# Nanobody mutations at the interface with an SsgA family regulator

The target is an SsgA family sporulation/cell division regulator from Actinomycetes.

Target sequence: MGHLARQTALPQAHDPRPQGGWDKSWYQVHTDIFEASFLPNGLMDLDVVCNAHVLVHLPDGSQWSATVFTITEVERLMVSGPGSDEALGGAYFRVPDALIVRNPGIDNITQVIARLIETDTFADIFQRLNECPRA

Starting nanobody (VHH), numbered sequentially along the chain: QVQLVESGGGLVQAGGSLRLSCVVSGSVSSNNPMGWYRQAPGKQRELVAAIASFINTNYVDSVKGRFTISKDNAKKTVYLQMNSLKPEDTADYFCNLYRGSRRDTDVWGQGTQVTVSS

Modelled complex:
């Protein structure tokens, strides 16, 4: 049973923003300037997603990917996640194309992606998946 | 063009194990997410497991703890290790390359049959 004192009681149920949708096991978001697909690790609660693989499609037809983690999820993975034994018991974390965010959730990650595109830093982080020259 | 070829299916007794393989050919990044789906006769195709990396995986609840998806980028191969098999795991198993776009359709393999006898 939820408590009204915990947080805004209505945002998930009454959010007026355009919502994404599920495609198979992927959650898709459509914005004016990109489409993103998320594979969340574990639970399907979009507000607490802290570990997700993200595919981004840009208007020029390019397809890109990164893995997004929160700081707390990185620490959890270093302590007890896959590969931690090989990393000197979690002394370091190495995942190619990682984007680290402070706050969880699909909405936050989407906003971060939009900012990376706006500042022309997107390609420094996301890896291009298709080699097709642009039209 | 990308092609996916599954192998490793067969007949096995309940409690047994099988390892499915999906070999990827063609021009595709190893970072494209992949997965295994299954379809029993008269049923809809359902997700079994998905992988983007060795850290980023997802499983349907009915196979958690029994099945493991993994990826060998050097061999361009995705595996599904299936342990403690049950008769309800009987199905055609399909490999999928996820594109995540209305512009590009997913790529599917031809399937490999798994039959688990009691």
């Amino acid at each position: 049973m939820g408590h009204l004192a915990r947080q805004t009681a209505l945002p998930q149920a009454h959010d007026p923003r355009p919502q994404g949708g599920w495609d198979k096991s992927w959650y898709q978001v459509h914005t004016d300037i990109f489409e993103a697909s998320f594979l969340p690790n574990g639970l399907m609660d979009l507000d607490v997603v802290c570990n997700a693989h993200v595919l981004v499609h840009l208007p020029d037809g390019s397809q890109w990917s990164a893995t997004v983690f929160t700081i707390t999820e990185v620490e959890r993975l270093m302590v007890s996640g896959p590969g931690s034994d090989e990393a000197l018991g979690g002394a370091y974390f190495r995942v190619p194309d990682a984007l680290i965010v402070r706050n969880p959730g699909i909405d936050n990650i989407t906003q971060v992606i939009a900012r990376l595109i706006e500042t022309d830093t997107f390609a420094d982080i996301f890896q291009r998946l298709n080699e097709c020259p642009r039209a | 063009q990308v092609q996916l070829v599954e192998s490793g299916g067969g007949l096995v007794q309940a409690g047994g194990s099988l390892r499915l393989s999906c070999v990827v050919s063609g021009s595709v990044s190893s970072n494209n997410p992949m997965g295994w789906y299954r379809q029993a006769p008269g049923k809809q195709r359902e997700l079994v497991a998905a992988i983007a990396s060795f850290i980023n995986t997802n499983y349907v609840d009915s196979v958690k703890g029994r099945f493991t998806i993994s990826k060998d980028n050097a061999k361009k191969t995705v595996y599904l290790q299936m342990n403690s098999l049950k008769p309800e795991d009987t199905a055609d198993y399909f490999c999928n390359l996820y594109r995540g776009s209305r512009r590009d359709t997913d790529v599917w393999g031809q399937g490999t049959q798994v039959t688990v006898s009691s």

All structures and effects described here come from computational prediction, not from measurement.

## Step 1: N32Y and S53G

In the starting nanobody, N32 of CDR1 only grazes target Q63 and L129, and S53 of CDR2 has no stable partner. The double mutant is predicted to bind better and becomes the parent, the design on which further mutations are made. Y32 lies against both target residues and hydrogen-bonds to Q63, while the G53 backbone bonds to target H53. The larger ring may fill a gap, or glycine may let its loop approach more closely.

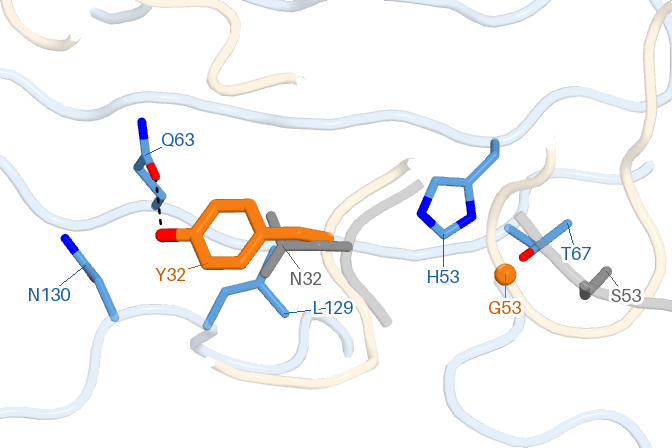
N32Y and S53G near target H53, Q63 and L129, with old side chains in gray, new ones in orange and target residues in blue. In every panel, a dashed line is a polar contact in that particular model; only those that persist from model to model count as bonds in the text.

## Step 2: A52N, G53S and Y98F

Binder A52 and G53 both contact target H53. In CDR3, Y98 rests on target W26 and L55 and hydrogen-bonds to D23, Q28 and S37. Predicted affinity decreases sharply, and the parent is kept. F98 preserves most of the ring packing but none of the hydrogen bonds, S53 loses the backbone bond, and N52 still touches target H53. Losing the tyrosine hydroxyl is a plausible cause, though the CDR2 mutations may also contribute.

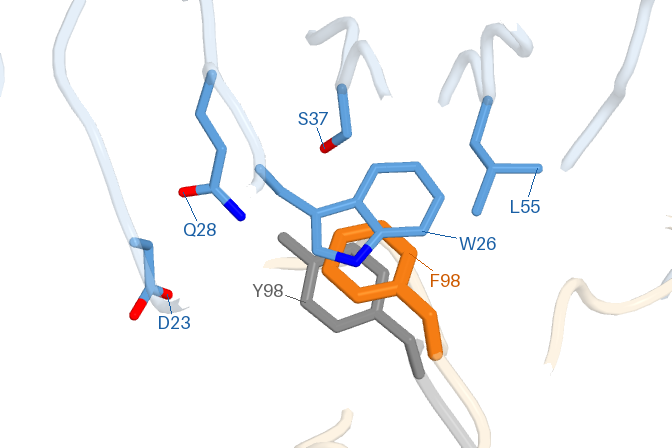
Y98F among target D23, W26, Q28, S37 and L55.

## Step 3: Y98K and R102P

Within CDR3, Y98 combines packing and hydrogen bonds around target W26, and R102 forms a salt bridge with target E35. The calculation strongly disfavors the pair, which is dropped. K98 retains only the contact with target W26, and P102 exchanges the salt bridge for contact with Q28. A flexible lysine probably replaces a flat ring poorly, and proline may also constrain the loop.

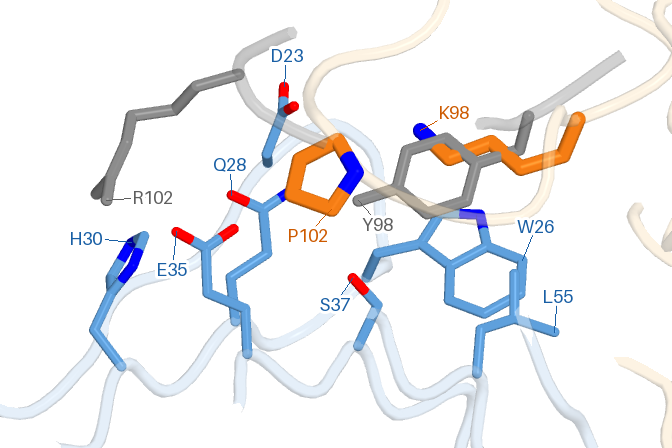
Y98K and R102P with target W26, Q28, E35 and S37.

## Step 4: S29V and R103L

S29 in CDR1 touches target L129, and R103 in CDR3 hydrogen-bonds to the backbone of target P59. Predicted affinity is essentially unchanged, so the parent stays. Neither hydrophobic replacement keeps a persistent contact, which suggests that the original interactions contribute little.

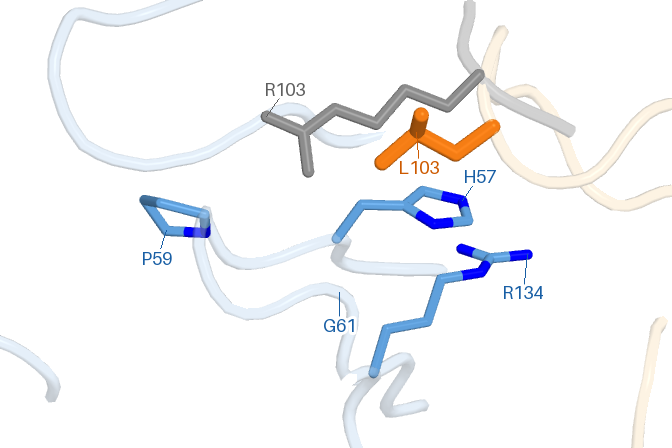
R103L near target H57, P59, G61 and R134.

## Step 5: Y32F, N56Q and R103H

Binder Y32 hydrogen-bonds to target Q63, and R103 to the target P59 backbone. N56 in CDR2 bonds to target N51 and leans on H53. The modelled interface deteriorates, and the mutations are discarded. Q56 keeps both partners and adds target A52, whereas F32 and H103 lose their hydrogen bonds. Since step 4 tolerates the loss of R103, position 32 or 56 is the likelier source.

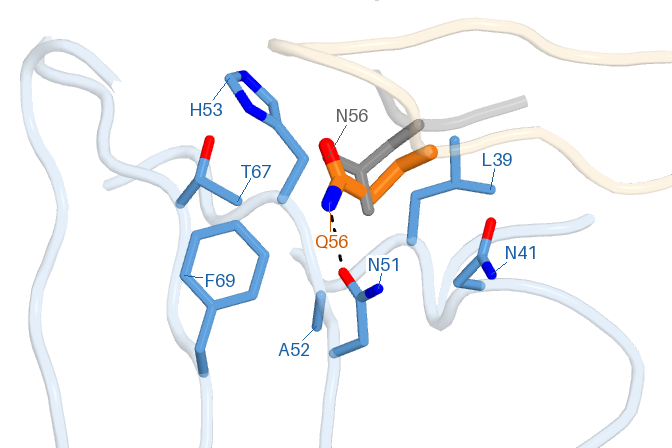
N56Q beside target N51, A52 and H53.

## Step 6: N56W

The small amide of binder N56 reaches target N51 and H53. With tryptophan in its place, predicted affinity increases greatly, and this variant becomes the parent. W56 still hydrogen-bonds to target N51 and now spreads across L39, N41, A52, H53 and T67. The indole appears to suit this partly polar surface because it offers a broad face for packing together with an NH donor.

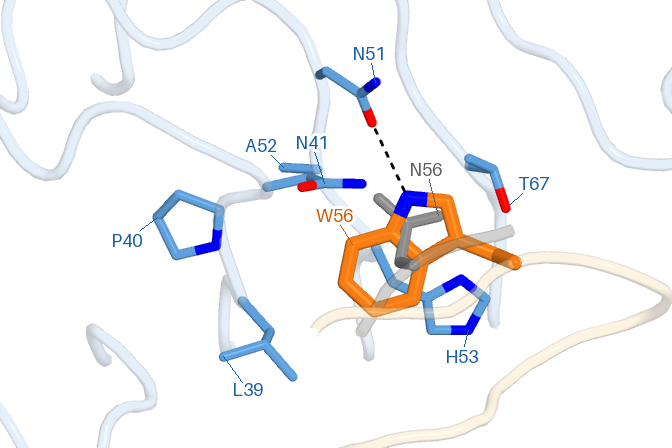
N56W with target L39, N41, N51, A52, H53 and T67.

## Step 7: P33V and T57H

P33 in CDR1 sits against target W26, and the backbone of T57 in CDR2 bonds to target N41. This variant is predicted to bind worse and is not retained. Both contacts survive, and V33 and H57 add target H53 and P82, respectively. Binder F54, however, leaves target P96 and D97, so a shift in the loops may outweigh the added contacts.

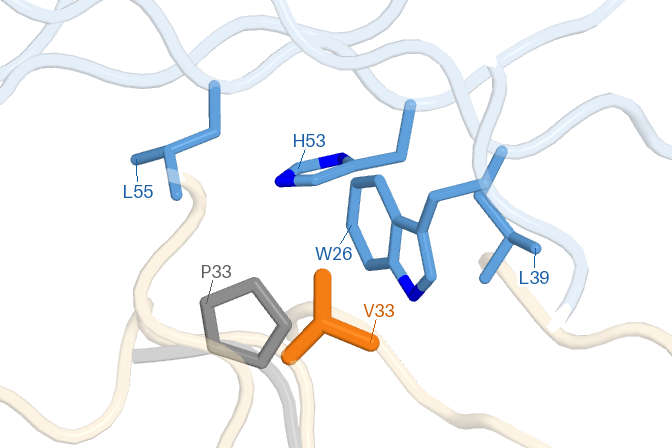
P33V near target W26, L39, H53 and L55.

## Step 8: G53R, F54W and Y98F

Binder G53 skims target H53 and D97, F54 covers target P96, D97 and Q127, and Y98 hydrogen-bonds to target Q28 and S37. The modelled interface deteriorates severely, leaving the parent in place. R53 gains a salt bridge with target D97, but W54 has no lasting contact and F98 lacks the hydrogen bonds. The new charge pair apparently cannot offset these losses.

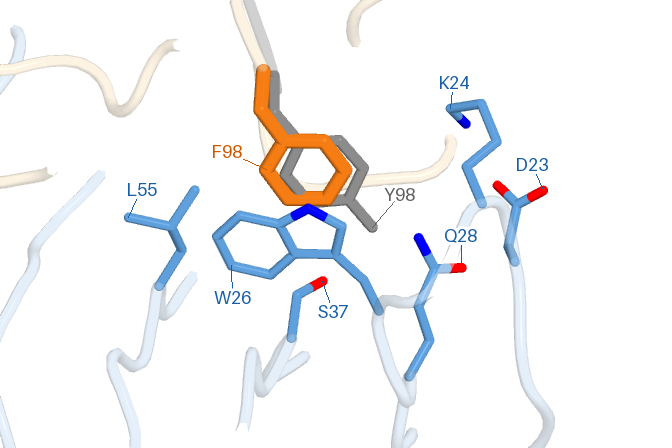
Y98F with target K24, W26, Q28, S37 and L55.

## Step 9: W56G

Binder W56 spans the target patch around L39, H53 and T67 and bonds to N51. Removing its side chain is strongly disfavored by the calculation, so tryptophan stays. G56 has no stable contact, and neighboring T57 loses its backbone bond to target N41. This single mutation supports the indole as a major anchor, although added backbone flexibility may also matter.

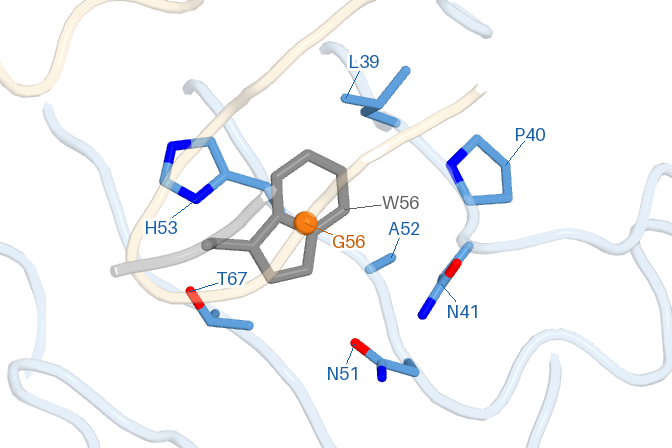
W56G beside target L39, N41, N51, H53 and T67.

## Step 10: A50F, I55Y and R99K

In CDR2, A50 lightly touches target L39 and I55 rests on target V95, while the backbone of R99 in CDR3 bonds to target H57. The calculation shows no clear preference, and the parent is kept. F50 packs against target W26 and L39, Y55 disengages, and K99 only brushes target L55 and Q63. Gains and losses may cancel, or each may be small.

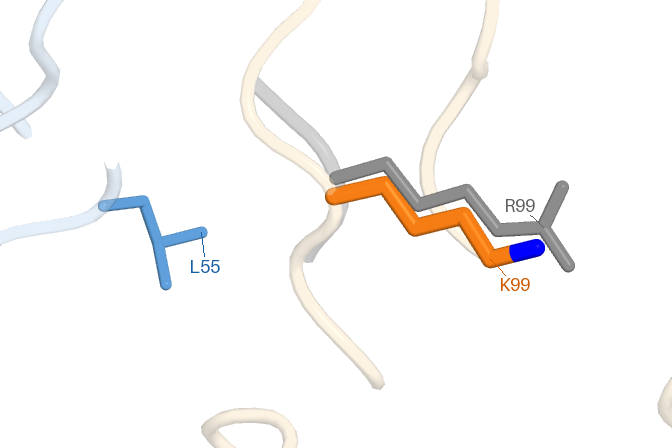
R99K next to target L55.

## Step 11: W56N and R102Y

Binder W56 covers the surface around target N51, and R102 pairs with target E35. The mutant is predicted to bind much worse and is set aside. N56 bonds to target N51 but packs only against H53, while Y102 touches E35 without a charge pair. Given step 6, the lost tryptophan packing probably explains much of the decline.

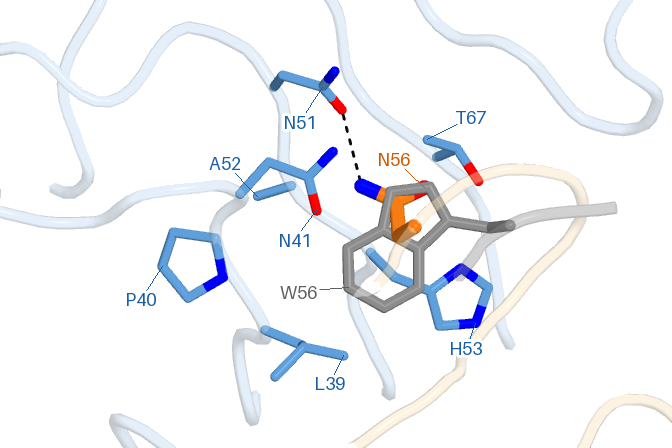
W56N with target L39, N41, N51, H53 and T67.

## Step 12: Y32R, I55V and N58T

Binder Y32 contacts target Q63 and L129, and I55 touches target V95. N58 in CDR2 lies against target N41 and bonds to the P40 backbone. The modelled interface improves, and all three mutations enter the parent.

R32 keeps the hydrogen bond to target Q63 and the contact with L129, adding a salt bridge with E131. V55 stays on target V95. T58 packs against target L39 and N41 and bonds to N41 and the G42 backbone. Both the charge pair and threonine's combination of methyl and hydroxyl could help, but this step does not separate them.

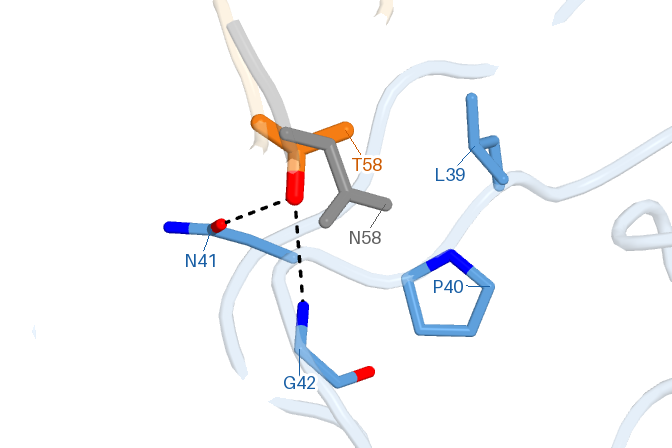
N58T beside target L39, P40, N41 and G42.

## Step 13: R32Y, A52N and T58Y

Binder R32 pairs with target E131, A52 touches target H53, and T58 bonds to the target loop at N41 and G42. Predicted affinity decreases, so the parent stands. Y32 lacks the salt bridge, and Y58 keeps the packing without the hydrogen bonds. N52 gains bonds to target H53, T67 and D97, which seem insufficient to compensate, perhaps because burying an amide costs its interactions with water.

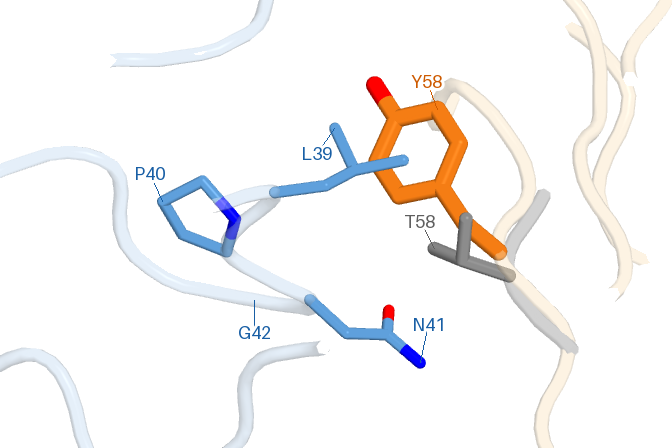
T58Y near target L39, P40, N41 and G42.

## Step 14: W56N

In this parent, W56 packs against target L39, P40, N41, A52, H53 and T67 and bonds to N51. Reversion to asparagine causes a large decrease in predicted affinity and is not carried forward. N56 touches only target T67, and binder T58 loses its bond to target G42. Tryptophan thus appears to supply packing and may also steady the adjoining part of CDR2.

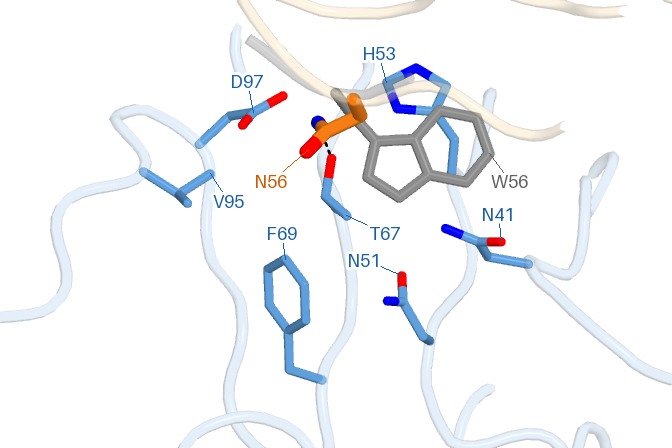
W56N among target N41, N51, H53, T67 and F69.

## Step 15: W56N and Y98F

Binder W56 occupies the patch around target H53, while Y98 hydrogen-bonds to target D23, Q28 and S37. The combination is heavily disfavored by the calculation, and both parent residues remain. N56 reaches only target N51 and T67, and F98 packs without hydrogen bonds. Because W56N alone already carries a large penalty, the share due to Y98F is unknown.

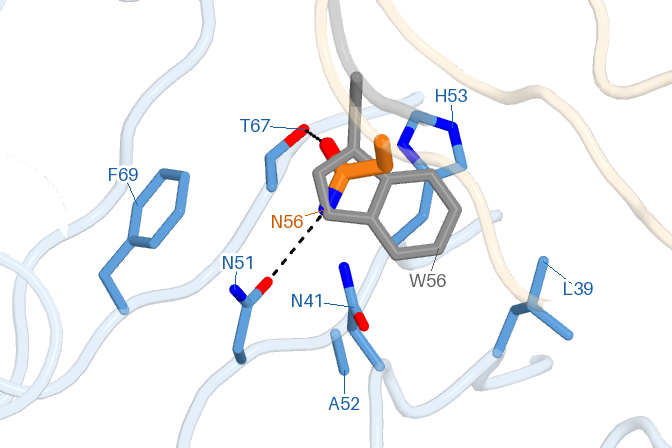
W56N with target L39, N51, H53 and T67.

## Step 16: A52S and T58V

Binder A52 rests on target H53, and T58 makes both packing and polar contacts around target N41. The variant is predicted to bind worse, and the parent is retained. S52 adds a hydrogen bond to target H53. V58, similar in shape to threonine, still touches target L39 and N41 but loses the bonds to N41 and G42. This points to a role for the threonine hydroxyl, although a cost from A52S is also possible.

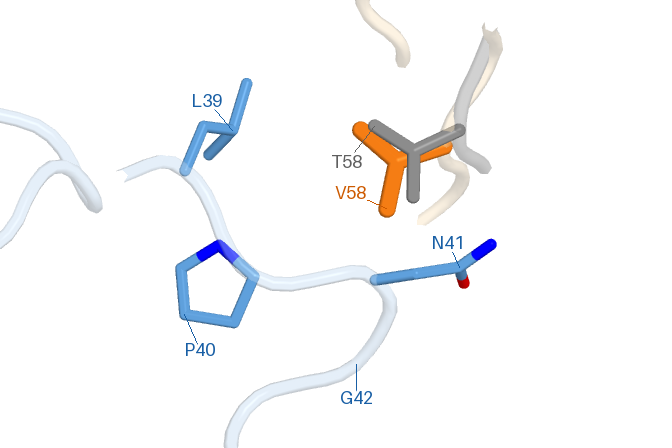
T58V beside target L39, P40, N41 and G42.

## Step 17: R32Q

Binder R32 bonds to target Q63, lies along L129 and forms a salt bridge with E131. Predicted affinity stays about the same, and arginine remains in the parent. Q32 keeps only the bond to target Q63. The salt bridge therefore seems dispensable, which makes the CDR2 mutations a likelier source of the gain in step 12.

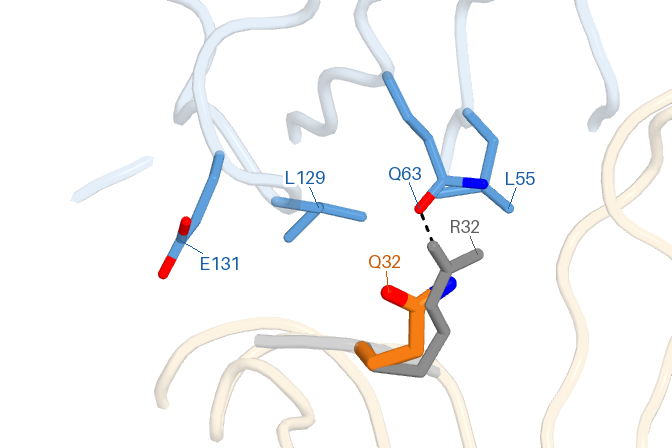
R32Q near target L55, Q63, L129 and E131.

## Step 18: A52P, G53T and R99N

Binder A52 contacts target H53, G53 grazes target H53 and D97, and the R99 backbone bonds to target Q63. The modelled interface deteriorates greatly, and the parent is unchanged. P52 still touches target H53, T53 makes only marginal contact, and N99 bonds to target H57 and Q63. Binder S29 loses target L129 and E131, but the contacts do not readily explain so large an effect. Proline and a branched threonine may strain the CDR2 backbone.

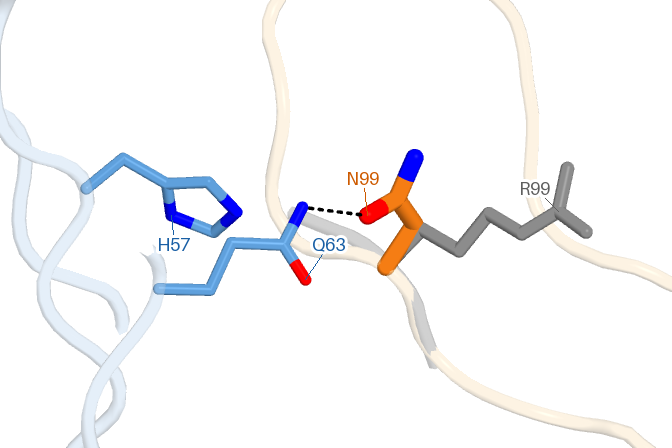
R99N with target H57 and Q63.

## The design carrying N32R, S53G, I55V, N56W and N58T

The best design overall is the parent established in step 12, which builds on steps 1 and 6. It is predicted to bind much better than the starting nanobody, and its interface is modelled with confidence.

Final sequence: QVQLVESGGGLVQAGGSLRLSCVVSGSVSSNRPMGWYRQAPGKQRELVAAIAGFVWTTYVDSVKGRFTISKDNAKKTVYLQMNSLKPEDTADYFCNLYRGSRRDTDVWGQGTQVTVSS

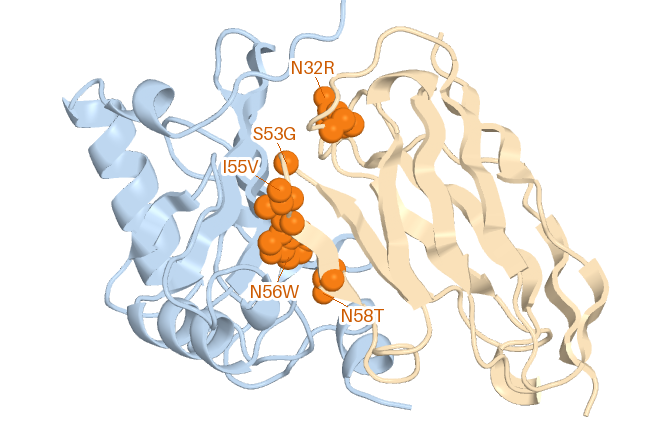
The whole final complex, with the target in pale blue, the binder in pale orange and side chains that differ from the start as orange spheres.

## What the predictions favor against this target

The clearest preference is for tryptophan at binder position 56, covering the target surface around L39, H53 and T67 while hydrogen-bonding to N51. Tyrosine at 98 appears to be another anchor, with its ring on target W26 and L55 and hydrogen bonds to D23, Q28 and S37. Every variant lacking it is strongly disfavored, although each carries other mutations too.

Around these residues, the predictions favor a compact CDR2: alanine at 52, glycine at 53 and threonine at 58, whose hydroxyl suits the target loop at N41 and G42. Binder P33 on target W26 and F54 on target P96 are also worth keeping. All of these preferences are inferred from combined mutations. At position 32, a side chain that hydrogen-bonds to target Q63 seems sufficient, with no need for a positive charge, while positions 29, 50, 55 and 103 appear more permissive.

The changes to avoid are shrinking W56, removing the hydroxyl at 98 or 58, and crowding or stiffening positions 52 and 53. In these models, an extra salt bridge or hydrogen bond elsewhere does not rescue such variants.